Mutations in a minibinder against xylose isomerase from Lactobacillaceae

Target sequence: MRKDFAVRAHDIPGTDDLELLTRNIKMRNIHTLAFAPAISLAATTHGGEKVSTGLANYVRRLFAAADIEIGTLSCYVNLIDPDINKRAKVINRFQHYLQLAPSFGTNIVATETGSVDPAFAFTEANFKPEPFETLLDTIAQLLPIAHEFGTFIALEPGVNHPLYSLERTEQLLTHFNYDPALALIIDPVNLILPEKDNVETILKEAFERFNSRIVAVHLKDYAWTPNAPRLLKTVVPGTGQVNFRQLLEIAEHYQPFGLKCLDELPNGQLDKTLELPVLAPYRS

Starting binder sequence: MSLEEFEREEEELFRMLQELKETNDAAYKEFFYLFARFMIVLDELRNSKGKSKKERRKLRKDLEALIKAMYELYREAKEEAEKKR

The two are predicted to dock like this:
């Protein structure tokens, strides 16, 4: 795979066995990861609570020996958890990841923006002003650490979160005077509205608005599903509504060196997805 | 309409959306789209201090049209329910 093509490390077998995980990534000719220590090293890190500089350096060295690098360090936490004590704990964790990211060999720490529902059940209540105000307060607490360590807070907008649109994303960036530590991950499937939108138009608009801020495009497929939350379900890539050829052409046009990351794969579907004809230019 | 008036409409429209979510799946789908668009345009109006008077006027007109469309959709859904009784 080209080095600008990424997968999630936890879609690959080898949880809590870094040597096995590394061999399994190398065997698939993958060079770049979205890496979540809380998932791939769940027991080792106690669910992501215990991540050290020593562990980060070890992971970096082991991956580098196999021509593997971390494109994004994943810290997907509820940045607006309604429980203020839990919210303080997730802020401390994200600050710690912002500090450790260089030891992992990346400068990008990735997250979605949380939910008013701790179970993340779909709710339009995230559209209200108060969840967004809470998000702004949380981001303000993260920025000083990002500045100190030269790392980026990469926010992934989506309709089940307070950062539910490109317009609200612009509002957040404007609020912080376009702080250079703020970055974006765009998964256009997370931003579409039922039956009226298409992901290609959303992705193009995101690039036109925020090109220099976009550090990764996430790739997943969907189908309109009448009884599902948001009226859609994630499906096996190539079986849904996404025109991946057009999506990838847009991403290559605006960012020829930007990350393209496979996201939300059904269990056991990574190897099939890697063989899709549309991904042939990315198979090296 | 003022920003404050639009924010009061937001509360009523949110209530209508929750009712349709429980009672009329087809109407809910269309109302959700309109409501999401309303919230997007409302956020743009909140962040419009640097925009021209013409641009702000357009945002207000778009919000008013969305409110009208959502009330019409809600009314039609309630009329459909009455016919089935």
């Amino acid at each position: 795979m080209r080095k600008d093509f990424a997968v999630r490390a936890h879609d690959i077998p080898g949880t809590d066995d870094l040597e096995l995980l590394t061999r399994n990534i190398k065997m698939r000719n993958i060079h770049t990861l979205a890496f979540a220590p809380a998932i791939s090293l769940a027991a080792t890190t106690h669910g992501g609570e215990k991540v050290s500089t020593g562990l980060a350096n070890y992971v970096r060295r082991l991956f580098a020996a196999a021509d593997i690098e971390i494109g994004t360090l994943s810290c997907y936490v509820n940045l607006i958890d309604p429980d203020i004590n839990k919210r303080a704990k997730v802020i401390n964790r994200f600050q710690h990841y912002l500090q450790l990211a260089p030891s992992f060999g990346t400068n990008i720490v990735a997250t979605e923006t949380g939910s008013v529902d701790p179970a993340f059940a779909f709710t339009e209540a995230n559209f209200k002003p108060e969840p967004f105000e809470t998000l702004l307060d949380t981001i303000a607490q993260l920025l000083p650490i990002a500045h100190e360590f030269g790392t980026f807070i990469a926010l992934e907008p989506g309709v089940n979160h307070p950062l539910y649109s490109l317009e609200r994303t612009e509002q957040l960036l404007t609020h912080f005077n376009y702080d250079p530590a703020l970055a974006l991950i765009i998964d256009p499937v997370n931003l579409i509205l039922p039956e009226k939108d298409n992901v290609e138009t959303i992705l193009k608009e995101a690039f036109e608005r925020f090109n220099s801020r976009i550090v990764a495009v996430h790739l997943k497929d969907y189908a309109w599903t009448p009884n599902a939350p948001r009226l859609l379900k994630t499906v096996v890539p190539g079986t849904g509504q996404v025109n991946f050829r057009q999506l990838l052409e847009i991403a290559e046009h605006y960012q020829p060196f930007g990350l393209k990351c496979l996201d939300e794969l059904p269990n056991g579907q990574l190897d099939k997805t890697l063989e899709l004809p549309v991904l042939a230019p990315y198979r090296s | 309409m003022s920003l404050e008036e639009f924010e009061r409409e937001e509360e009523e429209l949110f209530r209508m959306l929750q009712e349709l979510k429980e009672t009329n799946d087809a109407a809910y789908k269309e109302f959700f789209y309109l409501f999401a668009r309303f919230m997007i345009v409302l956020d743009e109006l909140r962040n419009s201090k640097g925009k021209s008077k013409k641009e702000r006027r357009k945002l207000r007109k778009d919000l008013e049209a969305l409110i009208k469309a959502m009330y019409e959709l809600y009314r039609e859904a309630k009329e459909e329910a009455e016919k089935k009784r």

Every structure and binding outcome described here is a computational prediction, not a measurement.

Round 1. As a result of isoleucine in place of Arg37 and tyrosine in place of Met39, both in binder helix 2, predicted affinity decreases sharply. Arg37 lies against target Leu193 and forms a salt bridge with Asp197, while Met39 rests on target Phe127 and Tyr164. The variant cannot be placed reliably, so its contacts are unknown. Losing the charge pair or crowding the aromatic rings could be responsible. The starting design remains the running best.

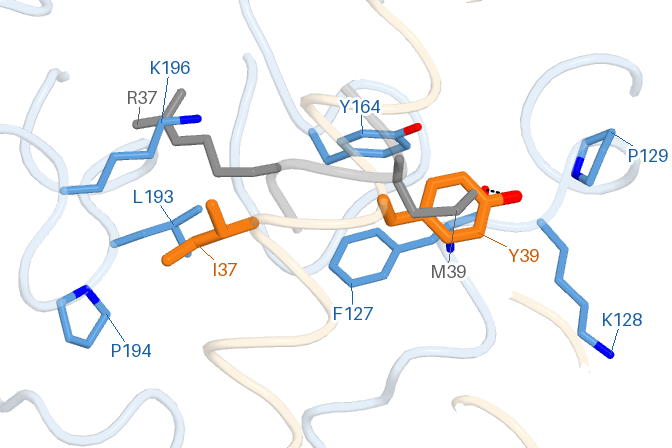
Isoleucine and tyrosine in place of binder Arg37 and Met39, with old side chains gray, new ones orange and target residues, including Phe127, Tyr164 and Leu193, blue. Here and below, any dashes link polar atoms that lie close in one sampled model; a bond that most other predictions lack is treated as absent in the text.

Round 2. The variant with isoleucine in place of Leu17, in helix 1, is predicted to bind far more tightly than the running best. Either side chain touches target Glu124. Elsewhere, binder Lys21 gains a hydrogen bond to target Thr123, and binder Phe32 and Phe35 meet target Thr123 and Glu124, respectively. Binder Phe14 leaves target Ala125, and binder Gln18 loses its hydrogen bond to Glu124. Isoleucine branches closer to the backbone and may help by resettling its neighbours. The mutation is carried forward.

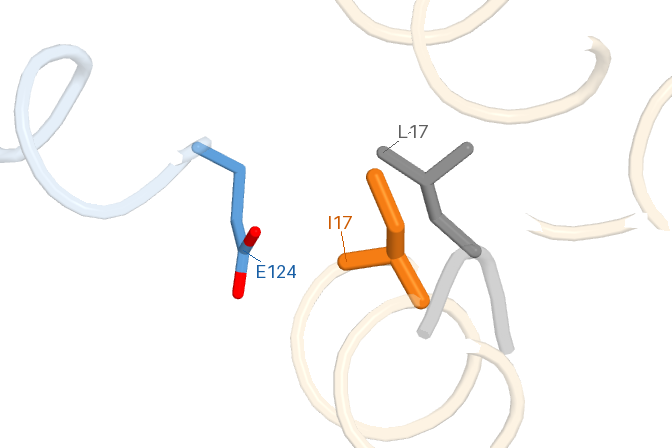
Isoleucine in place of binder Leu17, with target Glu124.

Round 3. For asparagine in place of Lys29 (helix 2) and lysine in place of Ala69 (helix 3), the prediction is that binding is up. Position 29 keeps a hydrogen bond to the backbone of target Asn227 and trades contact with Leu231 for Ala228. Lys69 forms a salt bridge with target Glu195, whereas alanine has no lasting partner, and binder Phe14 regains target Ala125. The added charge pair may help, but the two effects cannot be separated. Both mutations are kept.

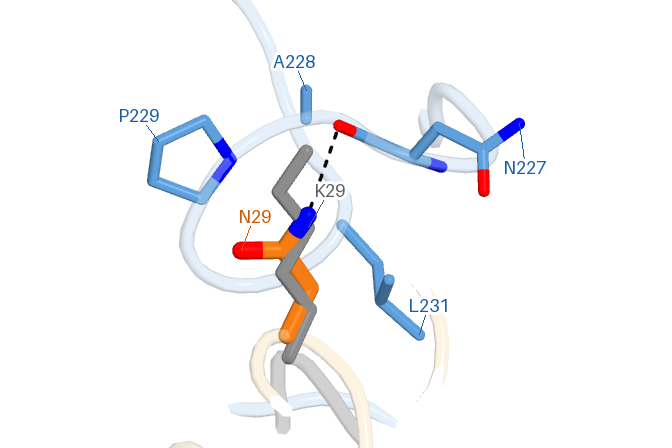
Asparagine in place of binder Lys29, with target Asn227, Ala228, Pro229 and Leu231.

Round 4. With serine in place of Arg37 and asparagine in place of Asp43, both in helix 2, the modelled complex is less stable. Ser37 hydrogen-bonds to target Glu195 but gives up Leu193 and the salt bridge to Asp197. Asn43 preserves the hydrogen bond to target Tyr164 but, being neutral, loses the salt bridge to Arg168. Binder Ala36 also leaves target Leu193, while binder Asn29 reaches target Leu231. The missing charge pairs are a plausible cause. Neither mutation is kept.

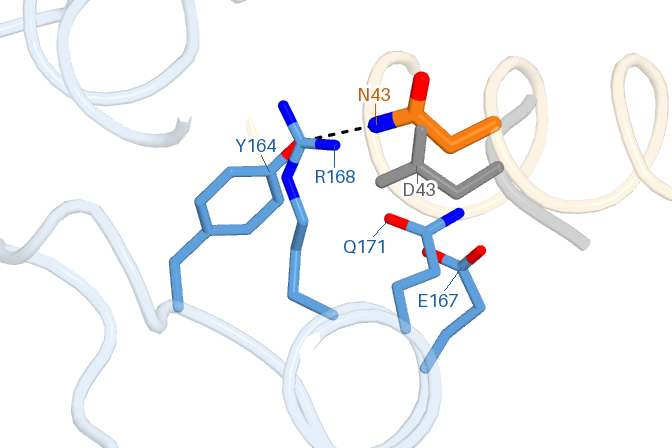
Asparagine in place of binder Asp43, with target Tyr164, Glu167, Arg168 and Gln171.

Round 5. Arginine in place of Ile17 is expected to weaken binding greatly. Arg17 still touches target Glu124 and adds a salt bridge to it, and binder Gln18 recovers its hydrogen bond there. However, binder Lys21 loses its bonds to target Thr123 and Glu124, and binder Tyr28 loses its hydrogen bond to the backbone of target Phe122. Arginine appears to compete with Lys21 for one carboxylate. Ile17 stays.

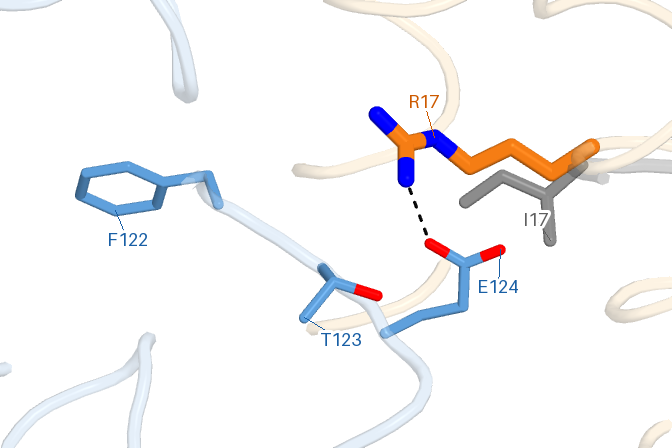
Arginine in place of binder Ile17, with target Phe122, Thr123 and Glu124.

Round 6. Carrying serine in place of Glu44, in helix 2, the binder is predicted to bind about as well as the running best. Glu44 sits against target Glu167, bringing like charges together. Serine hydrogen-bonds to that residue instead, and binder Ile40 also comes into contact with it. These seemingly favorable contacts do not explain the unchanged outcome. The mutation is not adopted.

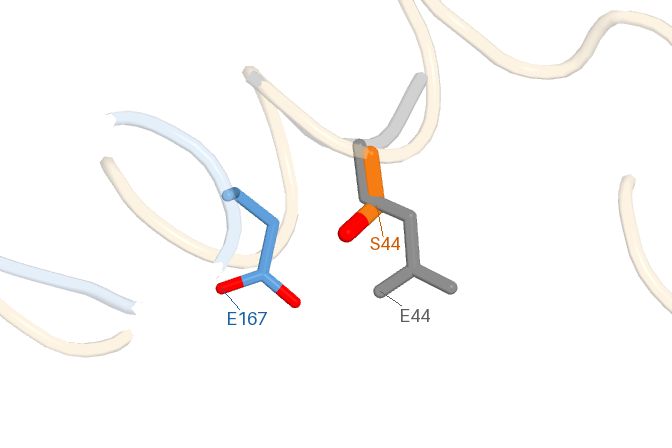
Serine in place of binder Glu44, with target Glu167.

Round 7. As a result of glutamine in place of Lys21 (helix 1) and asparagine in place of Asp43, computed affinity decreases steeply. Gln21 only grazes target Phe122 and Glu124, lacking lysine's hydrogen bond to Thr123 and salt bridge to Glu124. Asn43 again holds target Tyr164 without pairing with Arg168. Neutral amides seem poor substitutes for these charges, although the cost of each is unknown. Both are discarded.

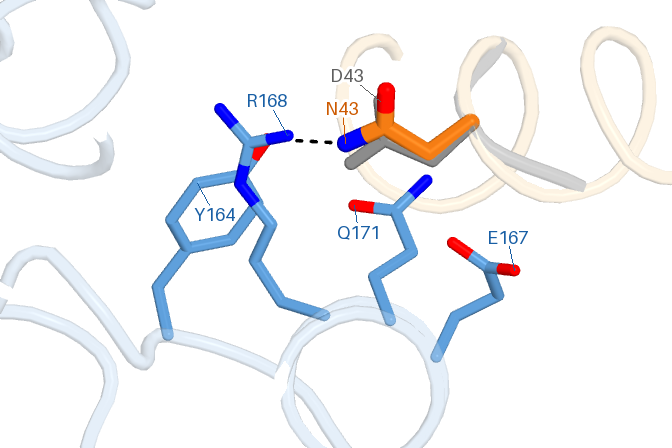
Asparagine in place of binder Asp43, with target Tyr164, Glu167, Arg168 and Gln171.

Round 8. The variant with leucine in place of Glu30 (helix 2) and histidine in place of Asp43 is predicted to bind much less tightly than the running best. Position 30 touches target Leu231 either way. His43 leans on target Glu167 and makes neither of aspartate's bonds to Tyr164 and Arg168. This suggests position 43 as the cause without isolating it. The running best is unchanged.

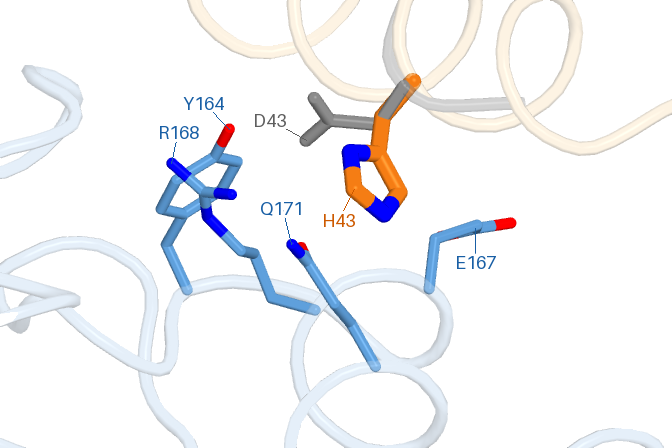
Histidine in place of binder Asp43, with target Tyr164, Glu167, Arg168 and Gln171.

Round 9. For glutamate in place of Ile17 and glycine in place of Lys21, predicted binding is far down. Both original residues engage target Glu124, and no dependable arrangement emerges for the variant. Glutamate would probably repel Glu124, while glycine removes the complementary charge and may loosen helix 1. Neither is retained.

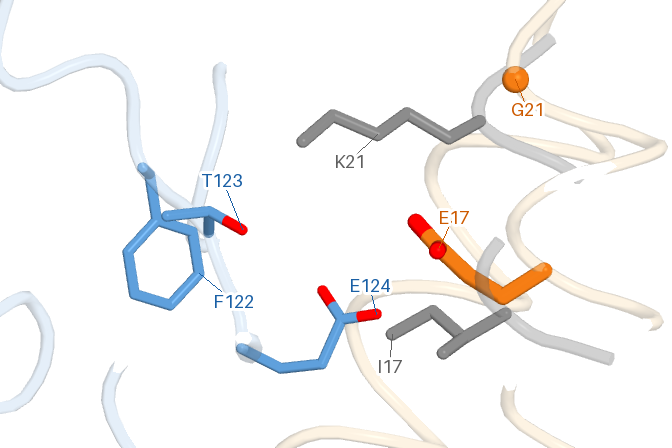
Glutamate and glycine in place of binder Ile17 and Lys21, with target Phe122, Thr123 and Glu124.

Round 10. With phenylalanine in place of Tyr33 and aspartate in place of Glu44, both in helix 2, the modelled complex is less stable. Tyr33 lies against target Pro194 and Leu231 and hydrogen-bonds to Glu195. Phenylalanine, lacking the hydroxyl, contacts Leu193 and Pro194 instead. Asp44 still holds a negative charge beside target Glu167. Either the altered ring contacts or the shorter acid could account for the decline, and both mutations are dropped.

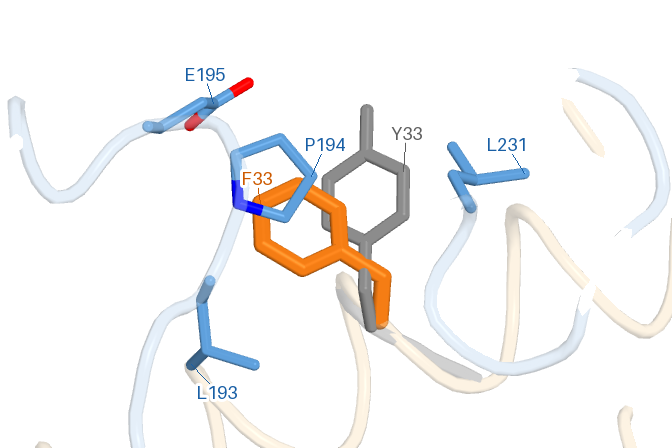
Phenylalanine in place of binder Tyr33, with target Leu193, Pro194, Glu195 and Leu231.

Round 11. Leucine in place of Ala36, in helix 2, is expected to weaken binding. Alanine fits against target Phe127 and Leu193. Leucine additionally reaches target Val159 and Tyr164, but binder Phe32 loses its own contact with Val159. The larger side chain may crowd a hydrophobic patch that is already well filled. Ala36 stays.

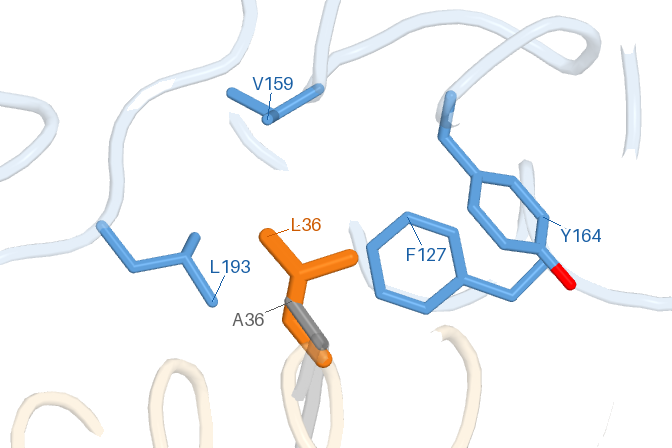
Leucine in place of binder Ala36, with target Phe127, Val159, Tyr164 and Leu193.

Round 12. Carrying aspartate in place of Asn29 and tyrosine in place of Asp43, the binder is predicted to bind far worse than the running best. Asp29 leaves target Asn227 and Ala228 and merely brushes Leu193, Lys196 and Leu231. Tyr43 exchanges the bonds to target Tyr164 and Arg168 for contact with Phe132, Leu136 and Gln171. The binder shifts, and its Lys21, Tyr28 and Phe32 lose contacts at target Phe122 or Thr123, suggesting disruption well beyond the mutated sites. Neither mutation is kept.

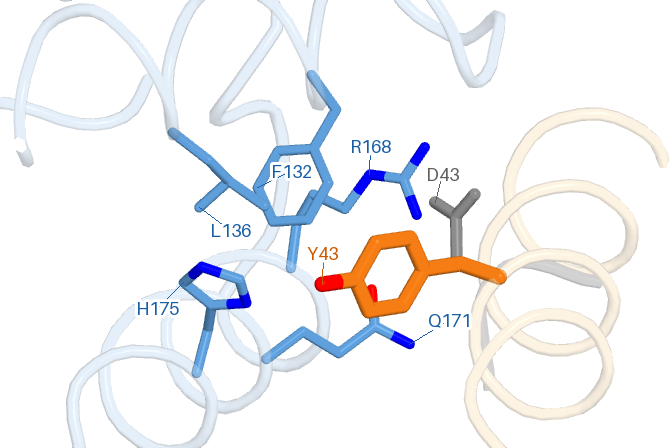
Tyrosine in place of binder Asp43, with the old binder overlaid on the new pose and target residues including Phe132, Leu136, Arg168 and Gln171.

Round 13. As a result of tyrosine in place of Gln18 (helix 1) and arginine in place of Tyr33, predicted affinity decreases greatly. Position 18 scarcely reaches target Glu124 in either form. Arg33 forms a salt bridge with target Glu195 and keeps Leu231 but leaves Pro194. Binder Phe14 and Phe32 lose target Ala125 and Val159, respectively, and binder Asp43 loses its salt bridge to target Arg168. These losses may outweigh the new charge pair. Both mutations are discarded.

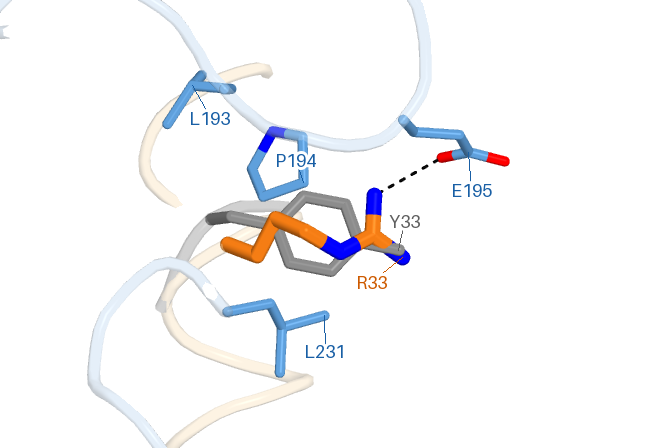
Arginine in place of binder Tyr33, with target Leu193, Pro194, Glu195 and Leu231.

Round 14. The variant with valine in place of Tyr33 and lysine in place of Glu44 is predicted to bind more tightly than the running best. Val33 forgoes the hydrogen bond to target Glu195, keeps Pro194 and Leu231, and adds Leu193 and Arg230. Lys44 touches target Glu167 without repulsion, though no salt bridge appears. Binder Phe32 loses target Val159, and binder Lys69 loses its salt bridge to Glu195. Since serine at position 44 gives no predicted gain, relief of repulsion alone is an unlikely explanation; valine's fit or lysine's charge may contribute. Both mutations are kept.

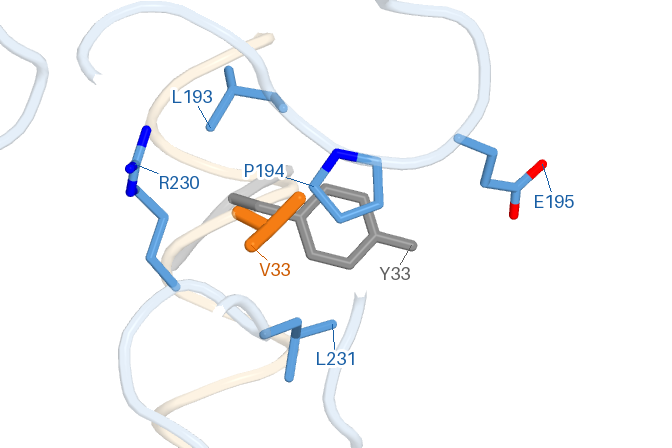
Valine in place of binder Tyr33, with target Leu193, Pro194, Glu195, Arg230 and Leu231.

The best design overall carries Ile17, Asn29, Val33, Lys44 and Lys69. It is predicted to bind far better than the starting design, and its interface is modelled with confidence.

Final binder sequence: MSLEEFEREEEELFRMIQELKETNDAAYNEFFVLFARFMIVLDKLRNSKGKSKKERRKLRKDLEALIKKMYELYREAKEEAEKKR

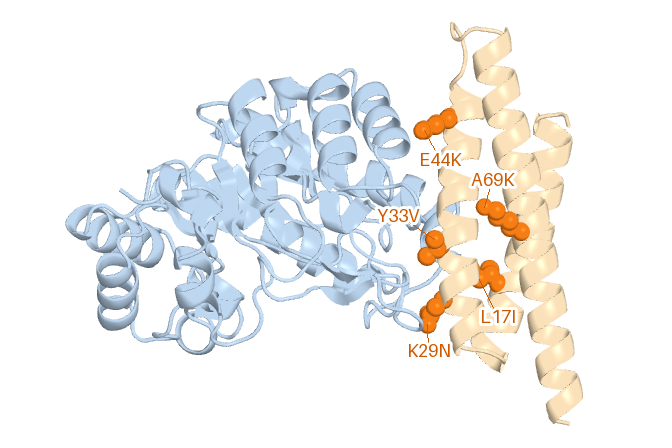
The whole final complex, with the target pale blue, the binder pale orange and side chains that differ from the start as orange spheres.

The predictions favor a hydrophobic face on binder helix 2, flanked by matched charges. Binder Phe32, Phe35, Ala36 and Met39 gather around target Phe127, binder Ile40 meets target Tyr164, and binder Val33 lies among target Leu193, Pro194 and Leu231. Salt bridges join binder Lys21, Arg37 and Asp43 to target Glu124, Asp197 and Arg168, respectively, while binder Tyr28 and Asn29 hydrogen-bond to the backbone of target loops.

Single mutations in the binder favor isoleucine at position 17 and a small residue at 36, whereas Asn29 with Lys69, and Val33 with Lys44, are supported only as pairs. The predictions disfavor a charge at 17, added bulk at 36, and every variant that replaces Lys21, Arg37 or Asp43, although each of those replacements comes with a second mutation. They also disfavor new salt bridges gained at the expense of established ones.